# Nanobody mutations against a Paracoccus NTF2 family protein

The nanobody covered a patch of β-strands and adjoining loops on its target, a nuclear transport factor 2 family protein from Paracoccus. This surface mixed small nonpolar side chains with charged ones. All structures and effects described here were computed, and real binding may differ.

Target sequence: MQIFLKDSHAYPGCRADLPGDPPAAGTDVVLSFADGIEAPGRLSPTAEGLRLVIASYRTAAGTPIAPKAWLLRRDDAGWKIAARLPDPA

Starting nanobody: QVQLVESGGRLVQTGGSLRLSCAASGDTSSIILVGWFRQAPGKEREFVAAILWRSGITYYADSVAGRFTISRDNAKNTVALQMNSLKPEDTAIYYCAATVEDSENGEYAYWGQGTQVTVSS

This is the structural model for those sequences.
């Protein structure tokens, strides 16, 4: 499953495109950033929305980014990152 | 606006137990995540534990995993931190903090005043 972020980094407010219906169980994903960088990740359903873990990756400039967790929620415009969650273990 | 008030901090002996409470008020329906942080003198504030408000999914720092338990009582809008097997290095001011949906102010937008925990040898 592939998820497309509408910007070159993840932050609260960043729009996301999810193909089809949200998964009913934890699902491995590939995150594509707007600048073409890809990162491995995982989506998991919660009562608050979808928990998105983005594993470590390097930015286009070569900067290493540590793993982070985010909450995705849906509104009238589609999916977005609604909040940062605690870093994955 | 969310207000958070910690309580329960006190002096305890090594090996003892203590339960902290965080009372949330105001716009509590906007809360997504409640966390506990701690800061010892001369050290940076560090993450301790967090709980997702609705689902109850919990997160722990490695240093407290297996000894501390975070829980919530949504009927009372409170979050508790049960601290067992306390060590002198757990001595700190403990802060309750909350994230709300679409916070533009960063990861945790609301903070309590802190409650002092002191663990003696």
């Amino acid at each position: 499953m592939q998820i497309f972020l509408k910007d070159s980094h993840a932050y609260p407010g960043c729009r996301a495109d999810l193909p089809g219906d949200p998964p009913a169980a934890g699902t491995d994903v590939v995150l594509s950033f707007a600048d073409g960088i890809e990162a491995p990740g995982r989506l998991s359903p919660t009562a608050e929305g979808l928990r998105l873990v983005i594993a470590s990756y390097r930015t286009a400039a070569g900067t290493p980014i540590a793993p982070k967790a985010w909450l995705l929620r849906r509104d009238d415009a589609g999916w977005k990152i609604a909040a940062r969650l605690p870093d994955p273990a | 606006q969310v207000q958070l008030v910690e309580s329960g901090g006190r002096l305890v002996q090594t090996g003892g137990s203590l339960r902290l409470s965080c009372a949330a008020s105001g716009d509590t329906s906007s809360i997504i995540l409640v966390g506990w942080f701690r800061q010892a003198p001369g050290k940076e504030r560090e993450f301790v534990a967090a709980i997702l408000w609705r689902s109850g999914i919990t997160y722990y720092a490695d240093s407290v995993a297996g000894r501390f338990t975070i829980s919530r009582d949504n009927a009372k809008n409170t979050v508790a931190l049960q601290m067992n097997s306390l060590k002198p290095e757990d001595t700190a001011i403990y802060y309750c903090a909350a994230t709300v949906e679409d916070s533009e102010n960063g990861e945790y937008a609301y903070w309590g005043q802190g409650t002092q925990v002191t663990v003696s040898s």

Residues are numbered sequentially along each chain, without an antibody numbering scheme. Each design was built on, and compared with, the best one so far, called the template.

## I32V/Y59D/T99S

In the starting nanobody, CDR1 residue I32 grazed target L71 and A83, CDR2 residue Y59 lay against target P86, and CDR3 residue T99 brushed A83. Taken together, I32V/Y59D/T99S appeared to strongly disfavor predicted binding. No reliable pose emerged. Each mutation removed nonpolar surface, which may have mattered, but their effects could not be separated.

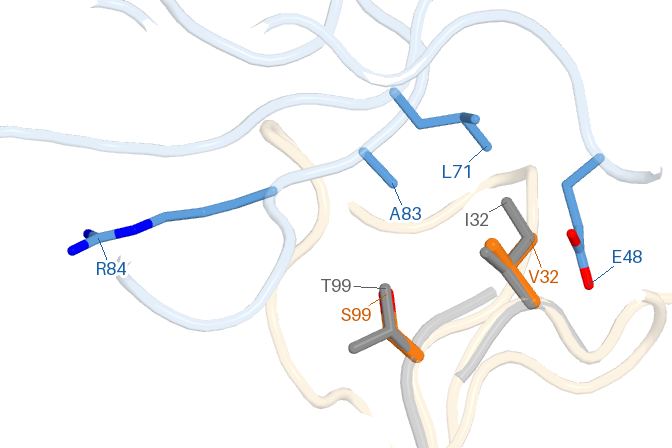
I32V and T99S overlaid on the template's pose near target E48, L71, A83 and R84, with old side chains gray, new ones orange and target residues blue. Dashes in these pictures mark polar contacts in a single prediction; the text follows the consensus of the predictions, so the two can differ.

## S55A

S55 in CDR2 touched target E48 and hydrogen-bonded to it through both backbone and side chain. Looking at S55A, the predicted binding verdict was unfavorable. Alanine kept the packing and the backbone bond, so the missing hydroxyl bond was the likely cost.

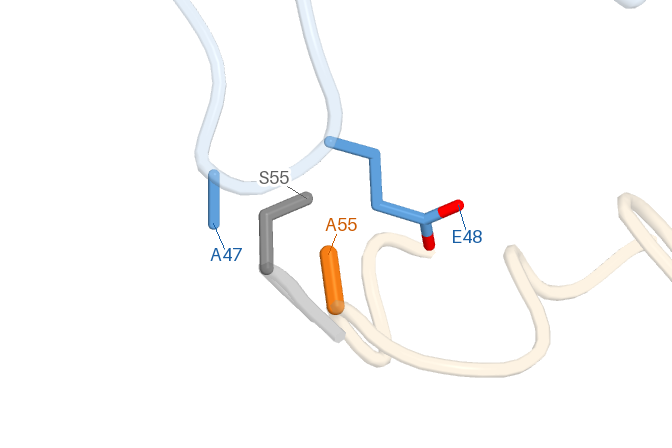
S55A beside target A47 and E48.

## L52Y

L52, also in CDR2, rested against target E48. The L52Y variant was modelled as a greatly impaired binder, with no dependable placement on the target. The site may have lacked room for a rigid aromatic ring.

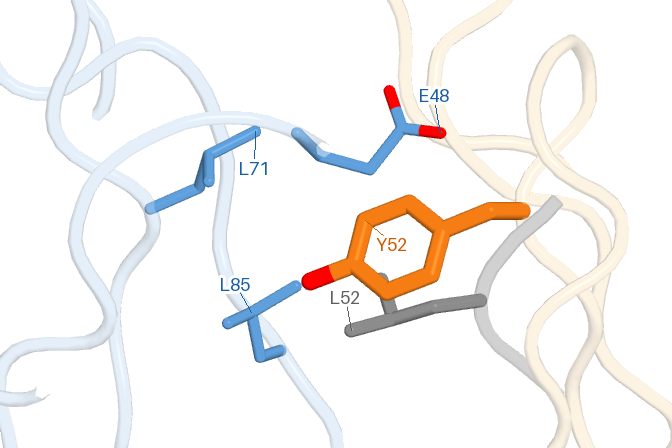
L52Y with target E48, L71 and L85.

## T99V

The nanobody's T99 made only marginal contact with target A83. With T99V, it was expected to bind better, and this design became the template. V99 packed against A83, although binder L33 lost its packing on target L85. Exchanging a hydroxyl for a methyl preserved the branched shape and probably suited the nonpolar alanine.

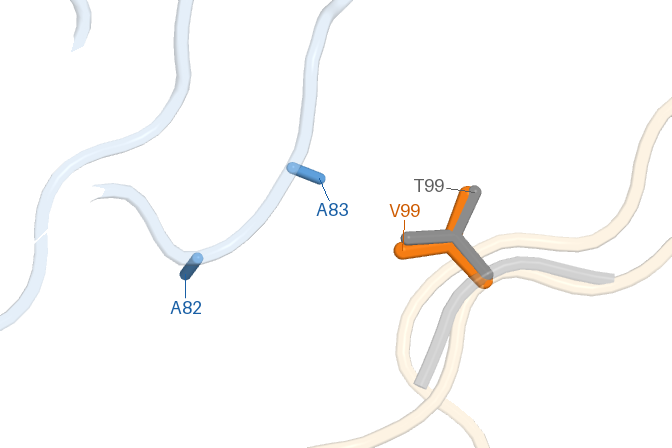
T99V near target A82 and A83, with the old binder laid onto the new pose.

## L33Y/W53R/D102Y

Binder L33 now skimmed target A83, R84 and L85, and W53 grazed E48. D102 in CDR3, initially bonded to target K80 and A82, had no steady partner in this template. The predicted effect of L33Y/W53R/D102Y was favorable, and the mutations were carried forward.

The pose shifted. Y33 packed on target L85 and P86, while R53 still only grazed E48. Y102 lay against P12, G13 and A82 and made a backbone-to-backbone hydrogen bond with A82. Both rings plausibly helped by covering proline-containing loops, though neither was tested alone.

Elsewhere, binder I32 moved from target A82 to L71, and Y59 gained a hydrogen bond to R51. Binder R54 reached A47 and left the like-charged R73, while S55 stopped packing on E48.

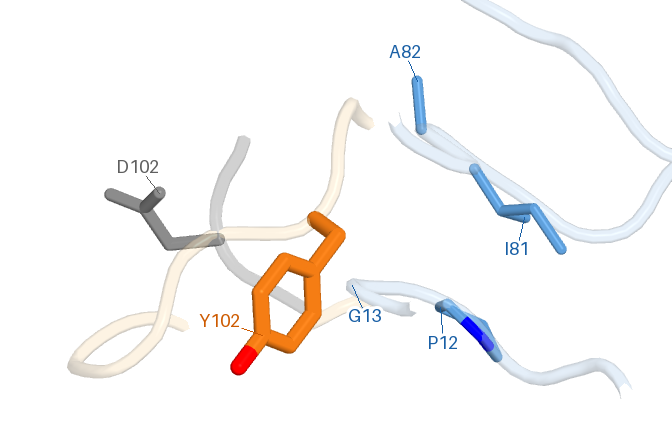
D102Y with target P12, G13, I81 and A82.

## L52F/R53I/Y102S

Binder L52 and R53 sat at target E48, the latter loosely, and Y102 covered P12, G13 and A82. As a set, L52F/R53I/Y102S appeared to weigh heavily against predicted binding. The complex could not be modelled with confidence. A ring at 52 recalled L52Y, and serine at 102 offered little surface for packing, so either could have contributed.

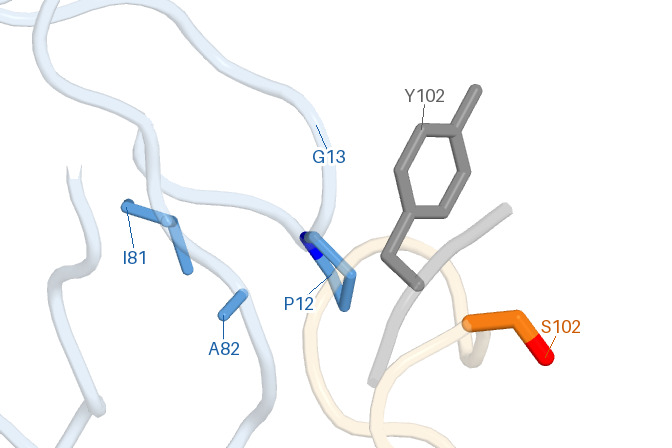
Y102S overlaid on the template's pose near target P12, G13, I81 and A82.

## I57M/Y59Q/V100F

Binder I57 brushed target T46, Y59 contacted R51 and P86, and V100 skimmed A82 and A83. For I57M/Y59Q/V100F, the computed binding verdict was strongly unfavorable. M57 found no steady partner, and F100 made no closer contact than valine. Q59 stayed on P86 but exchanged the R51 hydrogen bond for one to the backbone of target D87. Losing the tyrosine ring may have hurt, but these modest changes did not fully explain the drop.

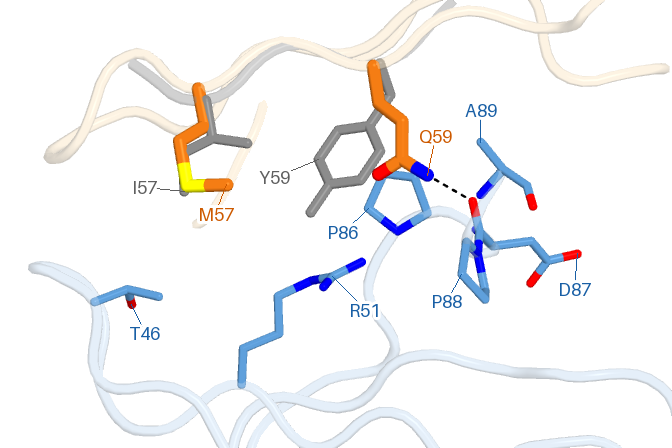
Y59Q and I57M among target T46, R51 and P86 to A89.

## L52M/V99I/E101Q

Binder L52 touched target E48, and V99 by now only grazed A83 and R84. E101 in CDR3 packed on A82 and formed salt bridges with R73 and K80. The L52M/V99I/E101Q variant came out as an impaired binder in the prediction.

M52 reached L85 as well as E48, I99 brushed only R84, and framework residue F47 lost its packing on target P86. Q101 made just a hydrogen bond to R73. Removing the negative charge beside basic residues was a plausible cause, though not an isolated one.

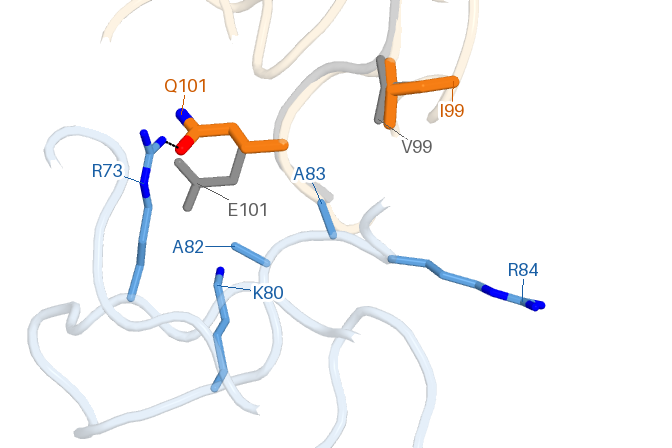
E101Q and V99I near target R73, K80, A82, A83 and R84.

## S55H/E101W/Y102V

Binder S55 bonded to target E48, E101 paired with R73 and K80, and Y102 covered the P12 loop. With S55H/E101W/Y102V, the nanobody was expected to bind much worse. No trustworthy pose remained. The simultaneous loss of a hydroxyl, a charge and a packing ring probably weakened both the CDR2 and CDR3 contacts.

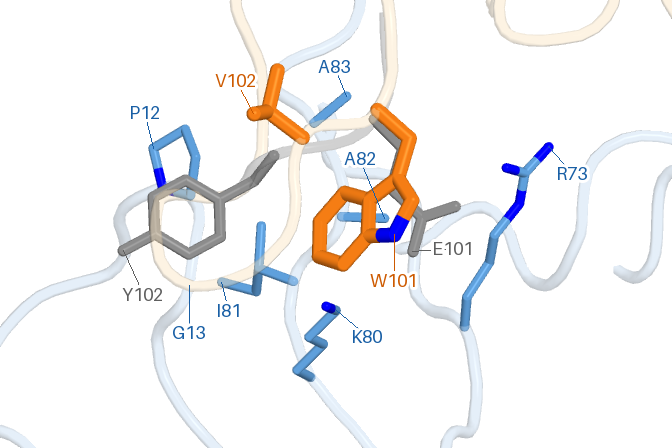
E101W and Y102V overlaid on the template's pose near target P12, G13, R73, K80 and A82.

## A50T/L52Y/R54K

In CDR2, A50 grazed target P86, L52 met E48, and R54 lay along A47 and E48 with a backbone hydrogen bond to the latter. The modelled effect of A50T/L52Y/R54K on binding was very unfavorable, and its placement was uncertain. L52Y had done the same on its own, so little could be inferred about the other mutations.

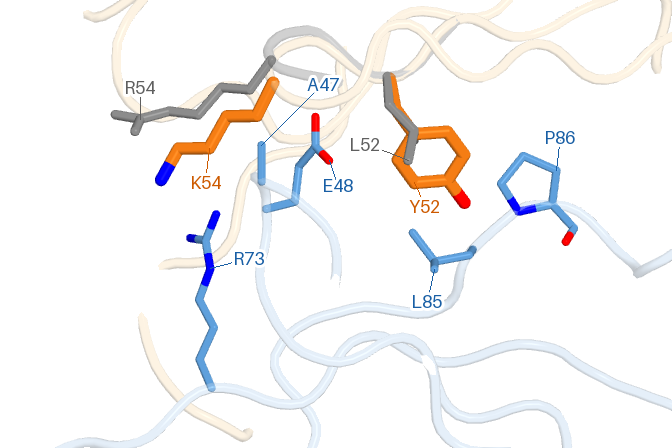
L52Y and R54K overlaid on the template's pose near target A47, E48, R73, L85 and P86.

## S55D

The nanobody's S55 still held target E48 through backbone and side chain. Taken on its own, S55D appeared to disfavor predicted binding. D55 lost the E48 bonds, instead packing on A47 and hydrogen-bonding to its backbone. Like alanine, aspartate could not stand in for the hydroxyl donor, and its charge probably repelled the glutamate.

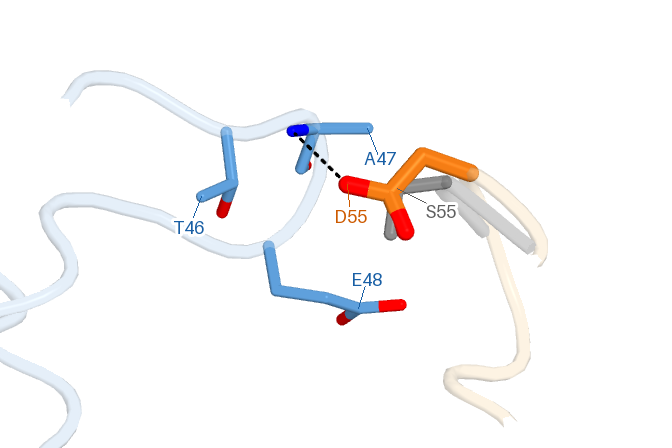
S55D with target T46, A47 and E48.

## I32F

I32 in CDR1 packed against target L71. Looking at I32F, the predicted verdict was sharply unfavorable. No convincing complex formed in the model. Phenylalanine is also hydrophobic, so its size or flat shape was the likelier problem.

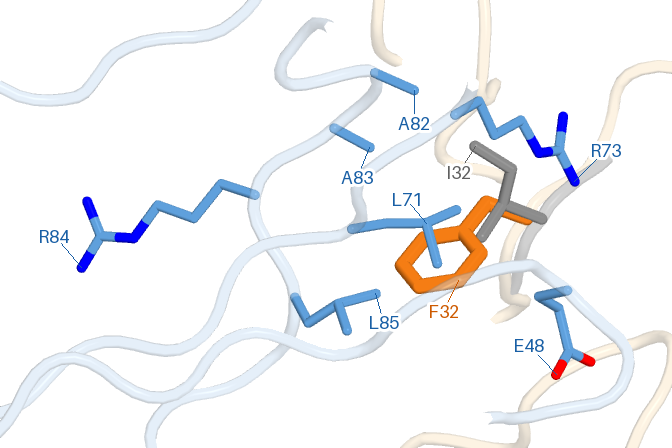
I32F overlaid on the template's pose near target E48, L71, R73 and A82 to L85.

## V99Q/V100D/Y102M

Binder V99 and V100 lightly touched the target strand around A83, while Y102 met P12, G13 and A82. V99Q/V100D/Y102M was computed to be a severely impaired binder and had no reliable pose. Polar groups beside the target's alanines may have been costly to shield from water, and the ring at 102 was gone too.

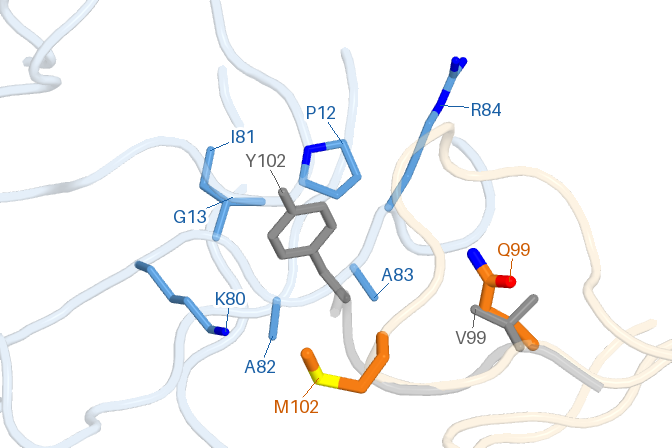
Y102M and V99Q near target P12, G13 and K80 to R84.

## R54I/I57E/N105G

Binder R54 lay on target A47 and E48, I57 brushed T46, and N105 had no steady contact. With R54I/I57E/N105G, the nanobody was predicted to bind better, and this became the template.

I54 kept the same packing and backbone bond, showing that these did not require arginine. E57 just reached target R51, G105 remained without a partner, and binder E101 gained packing on R73. Making the binder less positive near the target's arginines may have helped, but no single mutation could be credited.

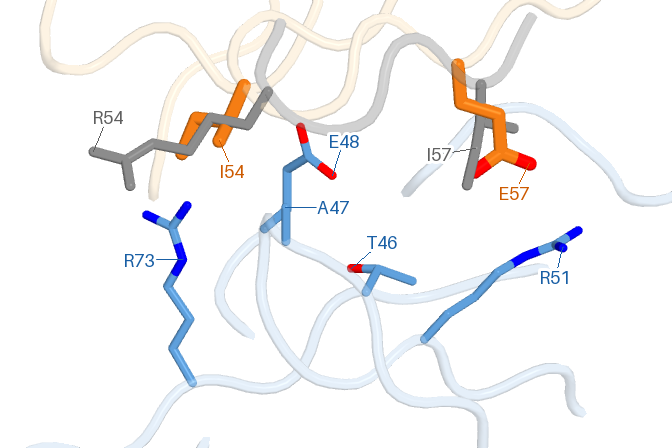
R54I and I57E with target T46, A47, E48, R51 and R73.

## E101P/Y102V/Y108W

In CDR3, E101 packed on target R73 and A82 and formed a salt bridge with R73. Y102 covered P12, G13 and A82, and Y108 also touched P12. The expected effect of E101P/Y102V/Y108W was strongly unfavorable.

P101 only grazed its neighbors, and W108 had no steady contact. V102 lost G13 but retained P12, A82 and the backbone bond. That bond alone evidently could not make up for the lost charge pairing and packing.

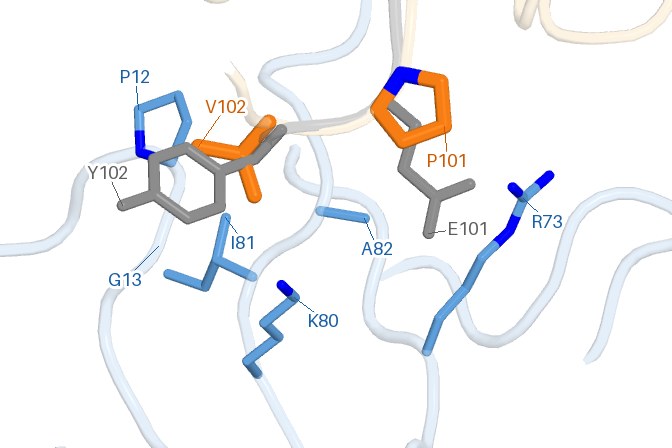
Y102V and E101P near target P12, G13, R73, K80, I81 and A82.

## E101R/Y102F/Y108L

Binder E101 paired with target R73, while Y102 and Y108 shared P12. In combination, E101R/Y102F/Y108L appeared to greatly disfavor modelled binding. The pose was unresolved. An arginine facing R73 was a likely source of repulsion, leaving it unclear whether phenylalanine could serve at 102.

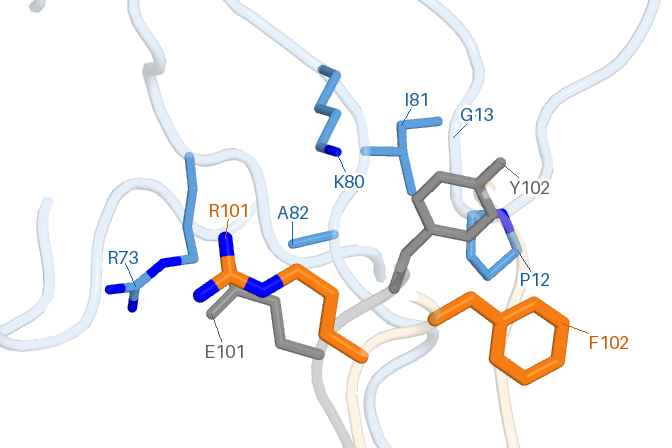
Y102F and E101R near target P12, G13, R73, K80, I81 and A82.

## L52R/E101Q/Y102K

Binder L52 rested on target E48, E101 on R73 and A82, and Y102 on P12, G13 and A82. For L52R/E101Q/Y102K, the predicted verdict was heavily unfavorable, with no dependable pose. Arginine at 52 might have paired with E48, but the set removed nonpolar packing groups and made the binder more positive near R73 and K80.

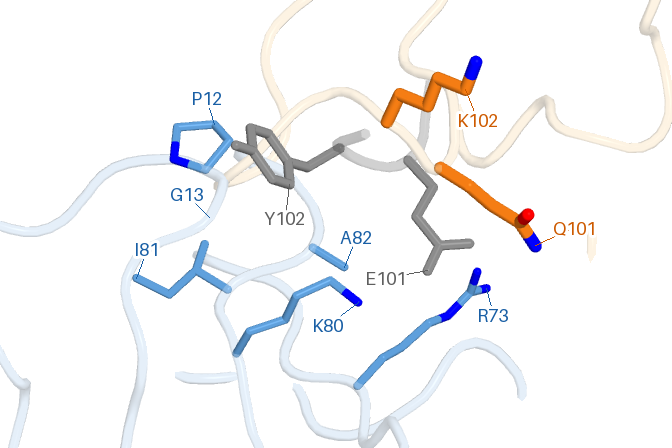
Y102K and E101Q overlaid on the template's pose near target P12, G13, R73, K80 and A82.

## L52V/I54L/Y108D

Binder L52 and I54 packed on the target loop bearing E48, and Y108 touched P12. L52V/I54L/Y108D was modelled as a much poorer binder and could not be placed reliably. The CDR2 mutations preserved hydrophobicity but altered shape, while aspartate removed a ring from P12. Any of these could have been responsible.

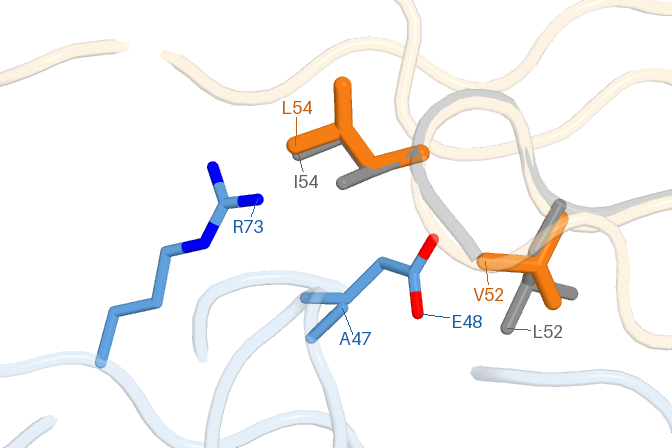
I54L and L52V overlaid on the template's pose near target A47, E48 and R73.

## The resulting nanobody

The best design overall carried L33Y/W53R/R54I/I57E/T99V/D102Y/N105G. It had a confidently modelled interface and was predicted to bind far better than the starting nanobody.

Final sequence: QVQLVESGGRLVQTGGSLRLSCAASGDTSSIIYVGWFRQAPGKEREFVAAILRISGETYYADSVAGRFTISRDNAKNTVALQMNSLKPEDTAIYYCAAVVEYSEGGEYAYWGQGTQVTVSS

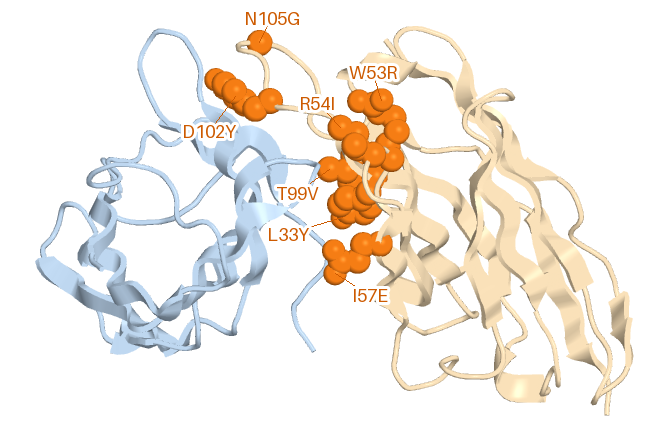
The final complex, with the target pale blue, the binder pale orange and side chains that differ from the start as orange spheres.

## What the target wants from a binder

The predictions favored a compact CDR2 around target A47 and E48, with leucine at 52, a backbone hydrogen bond from 54 and a serine hydroxyl at 55. Along the strands, they favored isoleucine at 32 against L71, valine at 99 near A83 and glutamate at 101 opposite R73.

Tyrosines covered the target's prolines, with binder 33 and 59 at P86 and binder 102 and 108 at P12. Position 102 also bonded to the A82 backbone. Support for these tyrosines and for E101 came from combined mutations, so it was less direct.

The clearest things to avoid, according to the predictions, were phenylalanine at 32, tyrosine at 52, and alanine or aspartate at 55. Designs that removed the charge at 101 or replaced Y102 also consistently fared worse in the models.